Designing a minibinder for a Nocardioides PaaI family thioesterase

Target, a PaaI family thioesterase from Nocardioides: MTTEVSDELVGWFNALPISELLGLRCVEVRSDGALVEVHVQDCHRNPDGHVSGAVIAGAADVAAGIAVTGATGQDSATGDLSVHFLAPARSGPLRVEVEILRRGRRTCVPQVKVFDGTGRLCAAATGTWMLRDQPIEVG

Starting binder, 73 residues: SQNEKEGGELNLAAFLLRIKAKKHTGPLAEEAIRKADKVRELTRDDDQTREKVDEARALAEEALRLYEKILAQ

Computed backbone of the complex, before any changes:
Amino acid sequence: MTTEVSDELVGWFNALPISELLGLRCVEVRSDGALVEVHVQDCHRNPDGHVSGAVIAGAADVAAGIAVTGATGQDSATGDLSVHFLAPARSGPLRVEVEILRRGRRTCVPQVKVFDGTGRLCAAATGTWMLRDQPIEVG
Amino acid sequence: SQNEKEGGELNLAAFLLRIKAKKHTGPLAEEAIRKADKVRELTRDDDQTREKVDEARALAEEALRLYEKILAQ
């Protein structure tokens, strides 16, 4: 049951227009985190061939969102996100690992690490998601 | 803590069960959704008490049994 329902949540995320735009594929959602891949396309690259920082920051934001959804089941919005770009990301897929550090009544705090296809840590982020009382509707 | 971990797991299980139950109609589905929603409220954040987690666990077990009855129809 959990695997079958989790596949539906993952399928819903993967079909979002922003996920398609950024090349995102959710691999796993847990009560305390998520794993998302960025399947890098040419349009995601800077002229020098590195993955755009805008794409990495967007991927961190969206991946944190699905992790918050899994941890809370609630609708939410990004309150803030701070991204540190640590190394160039050239090869994909990128691996976006999210850990939920704290579930509060009104906020949820994720931590994000982004690795490139060679396993290099390319970015780290954290922020605060503002939770709404309404459950998120999937499907 | 152990309460935080179990609470989070019950919250996710209830959320996922709610998604599946909403694909059905009838009194079993309605009751499963109600119980799942109560589990989620009881386990909403990391500050829940052991008493709330124990209540949520019992409700989650009941919600799962209701859903199993739906599947057996």

The site has two faces. The binder's first helix lies across a patch that includes target Leu9, Gly70, Ile136 and Val138, bordered by the acidic Glu8 and Glu137. The end of its second helix and the following loop meet a basic stretch carrying target Arg102, Arg103 and Arg105. All structures and outcomes here are computed predictions, not measurements.

1. Binder Glu9, in the first helix, only grazes target Ser31. With E9Q, is predicted binding tightened or loosened? Loosened greatly, by the look of it. The mutant cannot be placed reliably on the target. Losing a negative charge may matter, but so faint a contact does not explain so large a drop.

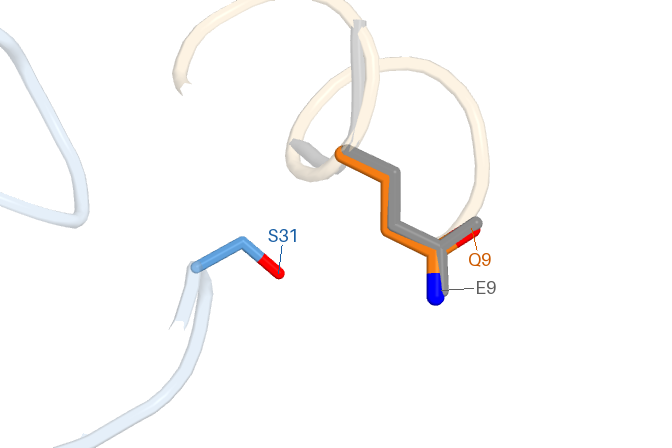
E9Q laid onto the earlier design's pose, with the old side chain in gray, the new one in orange and target Ser31 in blue. Only one of the repeated predictions is pictured each time, with dashes for its possible hydrogen bonds; the description keeps to bonds found in a majority of the models.

2. Binder Asp46, in the loop, forms salt bridges with target Arg102 and Arg103 and hydrogen bonds to the latter's backbone. Does D46N, together with E9Y beside target Ser31, reduce the predicted hold? Yes, severely. No dependable binding arrangement emerges. Asparagine cannot form salt bridges, but replacing Glu9 alone is already damaging, so the blame cannot be assigned.

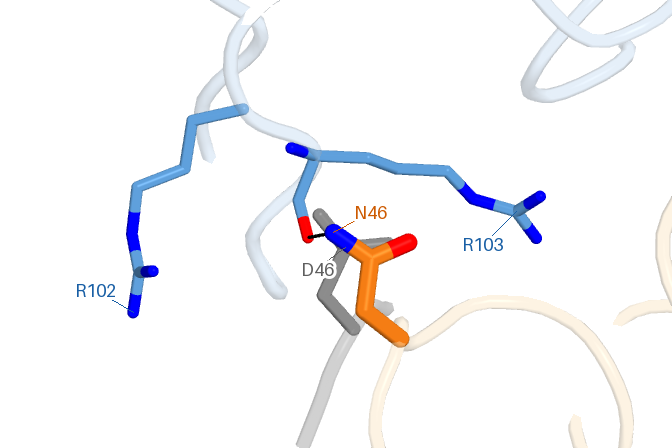
D46N with target Arg102 and Arg103.

3. Binder Leu17, in the first helix, has no lasting contact with the target. If we introduce L17M, should we expect improvement? No, expect no meaningful change. Methionine finds no steady partner either, which probably explains the tolerance, although the backbone of binder Arg44 loses a hydrogen bond to target Arg103.

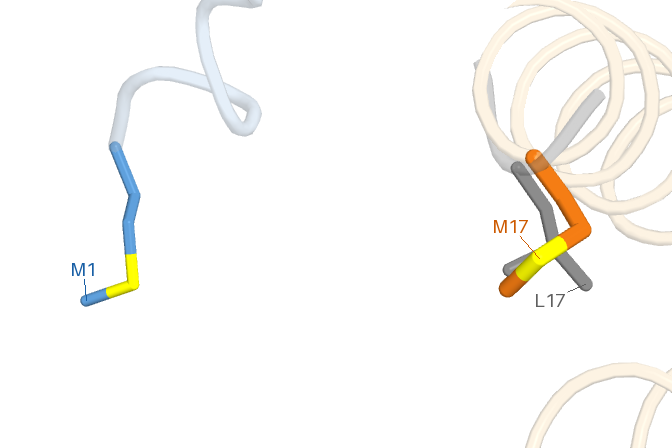
L17M with target Met1.

4. Binder Leu12, in the first helix, rests against target Arg30, Ser31 and Gly70. Good or bad for predicted binding: L12F? Good, and this becomes the best design so far. Phenylalanine keeps those contacts and reaches target Val29, while binder Arg40 settles against target Gly73. The larger ring probably fills this patch more completely.

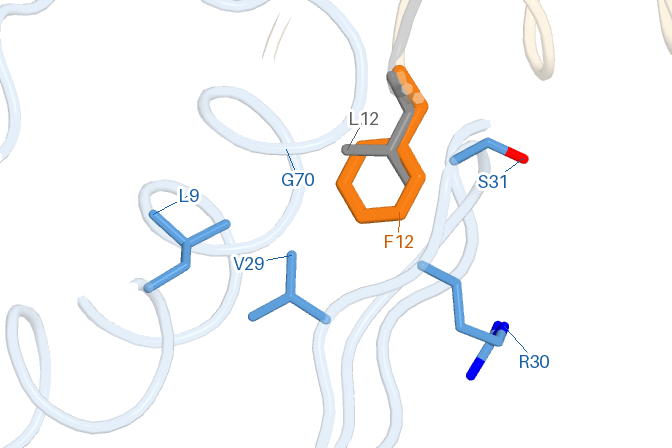
L12F among target Leu9, Val29, Arg30, Ser31 and Gly70.

5. In the binder's loops, Thr25 has no regular target partner, and Asp47 forms a salt bridge with target Arg102. Do T25S and D47N together improve, impair or maintain predicted binding? They likely maintain it, and neither is kept. Ser25 stays out of contact, while Asn47 hydrogen bonds to Arg102, apparently an adequate substitute for the charge pair.

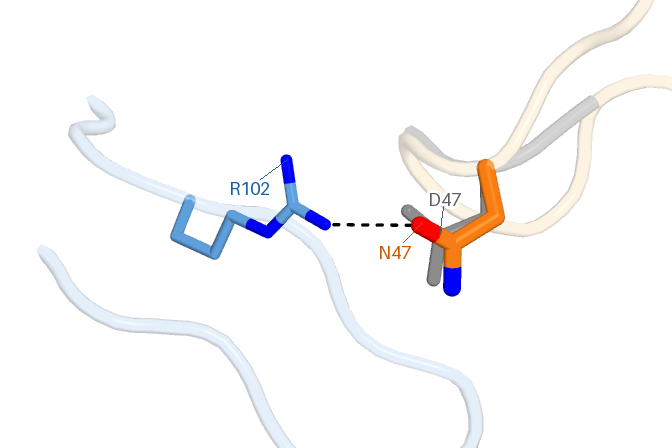
D47N with target Arg102.

6. Binder Ala36, in the second helix, sits off the interface. With A36V, is modelled binding tightened or loosened? Seemingly neither, so alanine stays. Valine does not engage the target either, and its extra bulk presumably has nothing to add.

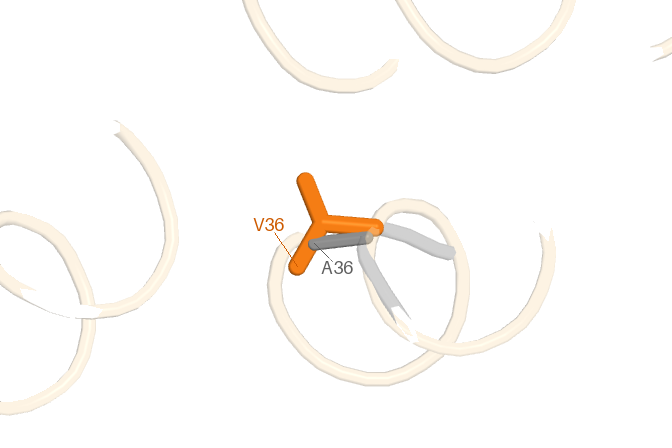
A36V, with no target residue near enough to draw.

7. Binder Arg44, in the loop, forms a salt bridge with target Asp133. It also lies against target Arg105, despite their like charges, and hydrogen bonds to that residue's backbone. Does R44E reduce the predicted hold? Yes, drastically. The mutant has no trustworthy position on the target. Reversing the charge plausibly turns attraction to Asp133 into repulsion, and glutamate's side chain cannot donate a hydrogen bond.

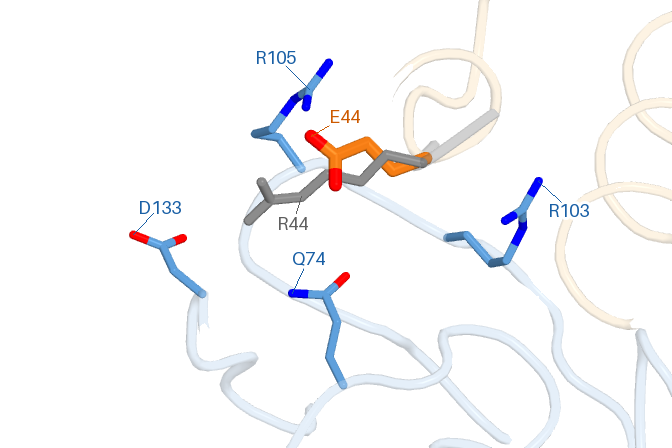
R44E laid onto the earlier design's pose, with target Gln74, Arg103, Arg105 and Asp133.

8. Binder Asp47 still pairs with target Arg102 in the best design so far. If we introduce D47N alone, should we expect improvement? No, expect much the same result, so aspartate remains. A hydrogen bond again replaces the salt bridge, and binder Leu16 gains contact with target Thr2. The charge at position 47 appears dispensable.

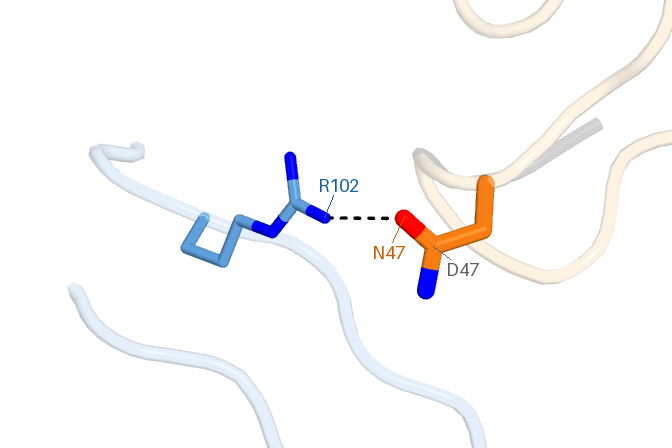
D47N as a single replacement, with target Arg102.

9. Binder Lys22, in the first helix, makes a salt bridge with target Glu137. Good or bad for predicted binding: K22H? Neither, and lysine is retained. Histidine has no steady hold on the target. The lost bridge may count for little because binder Arg18 also pairs with Glu137.

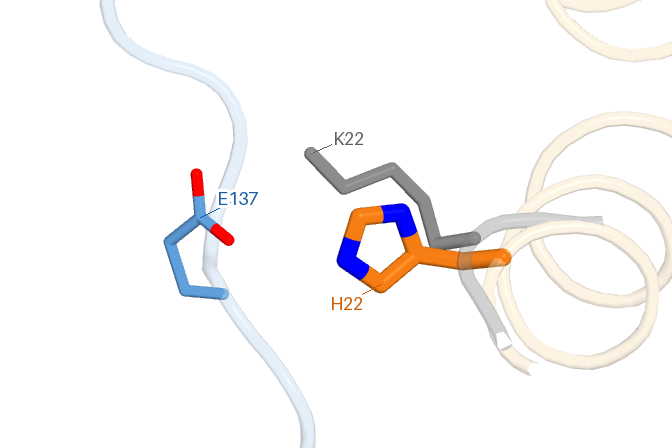
K22H with target Glu137.

10. Binder Phe15, in the first helix, nestles among target Leu9, Thr69, Gly73, Ile136 and Val138. Does F15Y improve, impair or maintain computed binding? It likely impairs it, and is dropped. Tyrosine hydrogen bonds to the backbone of Ile136 but loses the packing against Ile136 and Val138, and binder Arg40 no longer rests on target Gly73. This largely nonpolar pocket seems to accommodate a hydroxyl only at the cost of fit.

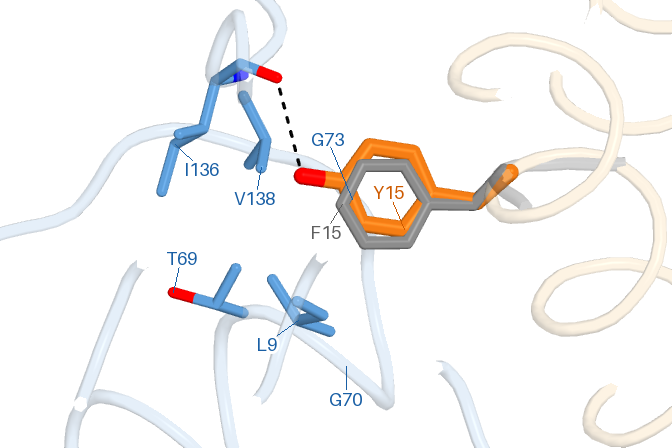
F15Y among target Leu9, Thr69, Gly70, Gly73, Ile136 and Val138.

11. Binder Phe12 covers target Val29, Arg30, Ser31 and Gly70, while binder Arg44 engages target Arg105 and Asp133. With F12H and R44Q, is predicted binding tightened or loosened? Loosened sharply, it seems. No reliable complex results. A smaller, more polar ring and the removal of Asp133's charged partner could each hurt, but neither replacement is tested alone.

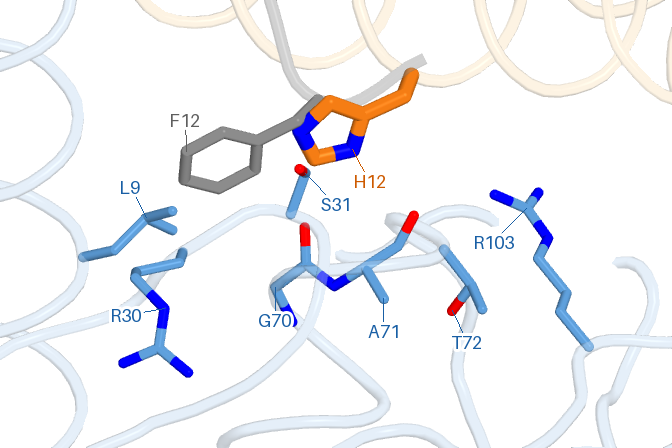
F12H with nearby target residues, including Leu9, Arg30, Ser31 and Gly70.

12. Binder Arg40, in the second helix, touches target Gly73 and hydrogen bonds to its backbone. Does R40M reduce the predicted hold? No, the modelled hold becomes firmer, making this the best design so far. Methionine gives up the hydrogen bond but still lies against Gly73. An uncharged side chain may be cheaper to bury here, and may better suit a site so rich in arginine.

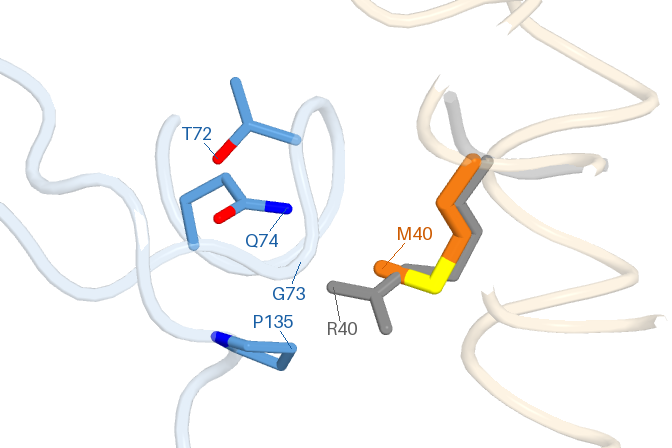
R40M with target Thr72, Gly73, Gln74 and Pro135.

13. Binder Glu4, in the first helix, lightly brushes target Arg102 and Arg103, while binder Arg44 bonds with target Arg103, Arg105 and Asp133. If we introduce E4H and R44E, should we expect improvement? No, expect a steep decline. His4 makes no lasting contact. Glu44 still touches Arg105, but loses the hydrogen bonds and sits near the like-charged Asp133, and binder Glu41 loses its bridge to Arg105. Given its earlier effect alone, R44E is probably the main cause.

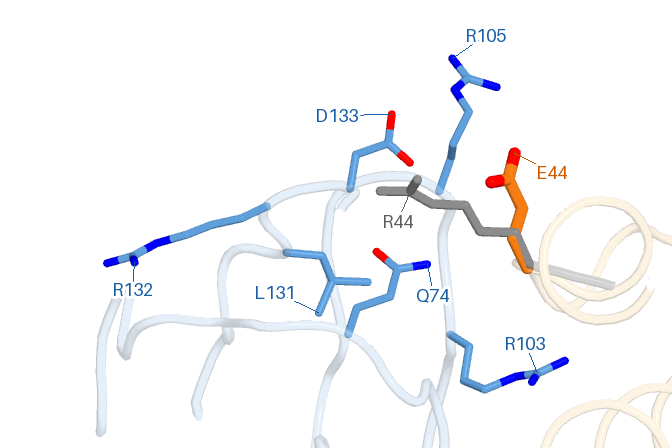
R44E with target Gln74, Arg103, Arg105, Leu131, Arg132 and Asp133.

14. Binder Ile19, in the first helix, contacts target Val5 and Val138, and the backbone of binder Thr43, ending the second helix, hydrogen bonds to target Arg103. Good or bad for predicted binding: I19L with T43K? Bad, so neither is kept. Leu19 trades Val5 for target Glu8, and Lys43 loses the hydrogen bond and puts positive charge near Arg103. Binder Glu41 loses its salt bridge and Arg44 its hydrogen bonds to the basic stretch, though binder Asn11 and Asp46 gain bonds to the target's backbone. Repulsion may unsettle the loop, but altered packing could also contribute.

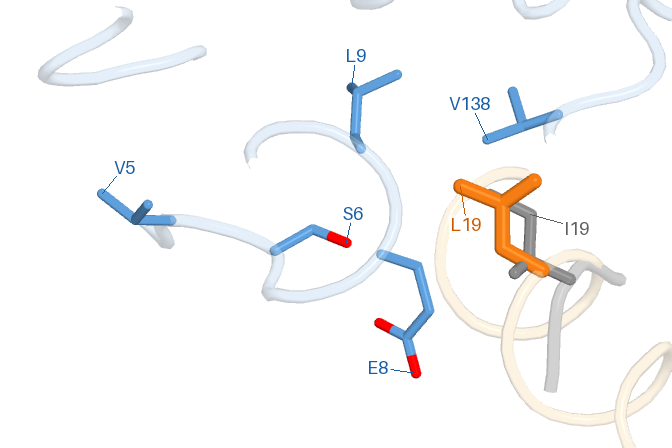
I19L with target Val5, Ser6, Glu8, Leu9 and Val138.

15. Binder Ala13, in the first helix, and Lys35, in the second, have no consistent target contacts. Do A13F and K35I improve, impair or maintain predicted binding? They likely improve it, and both join the best design so far. Phe13 reaches target Met1 and Thr2, Ile35 stays off the interface, and binder Asp47 loses its bridge to target Arg102. The new aromatic packing is a plausible reason, though an indirect contribution from Ile35 cannot be excluded.

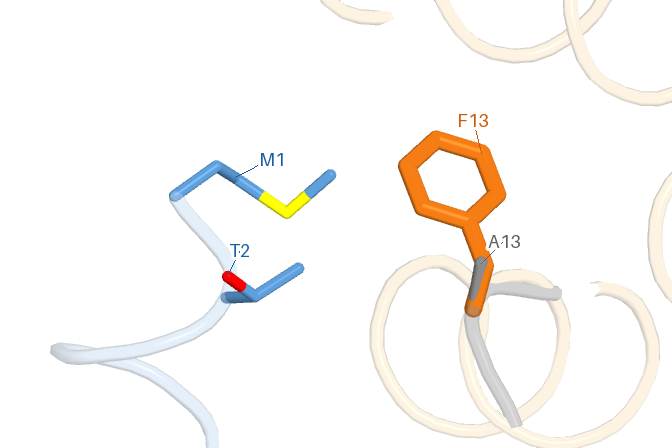
A13F with target Met1 and Thr2.

16. Binder Phe13 now leans on target Met1 and Thr2. With F13M, is modelled binding tightened or loosened? Loosened, by the look of it. Methionine holds neither contact, and binder Asp45 stops packing against target Arg105, although binder Asp47 regains its salt bridge. With Ile35 unchanged, this suggests that the ring itself contributes.

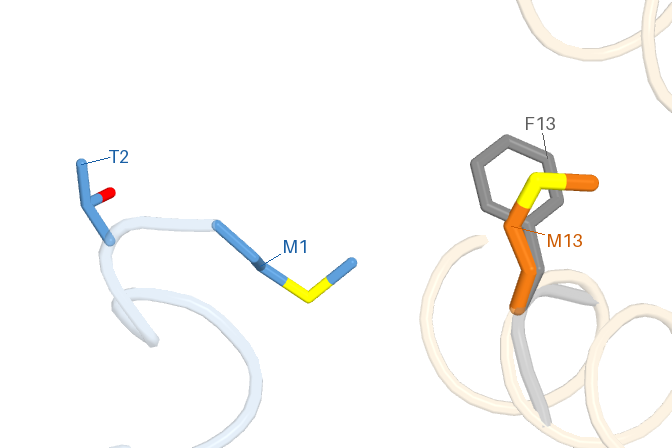
F13M with target Met1 and Thr2.

The best design overall is mutant 15, which carries L12F, A13F, K35I and R40M and is predicted to bind far better than the starting binder.

Its sequence: SQNEKEGGELNFFAFLLRIKAKKHTGPLAEEAIRIADKVMELTRDDDQTREKVDEARALAEEALRLYEKILAQ

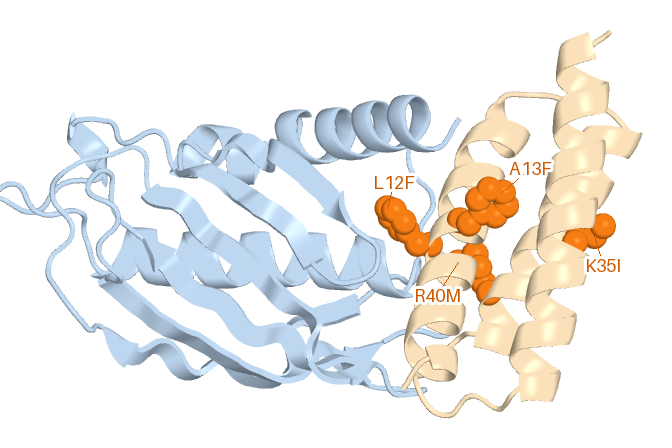
The final complex, with the target in pale blue, the binder in pale orange and the side chains that differ from the start as orange spheres.

What does this target want from a binder? The predictions favor large nonpolar side chains along the binder's first helix: Phe12 against target Val29 to Ser31 and Gly70, Phe13 against target Met1 and Thr2, and Phe15 among target Leu9, Ile136 and Val138. On the second helix, they prefer Met40 to arginine against target Gly73.

In the binder's loop, they favor keeping the positive Arg44 opposite target Asp133. Binder Asp46, Thr43 and Ile19 also look worth preserving, though each is changed only alongside another residue. Binder positions 17, 22, 25, 36 and 47 tolerate the replacements tried. The predictions argue against an acid at binder position 44, a hydroxyl on the ring at 15, methionine in place of the ring at 13, and replacing Glu9, whose importance the contacts leave unexplained.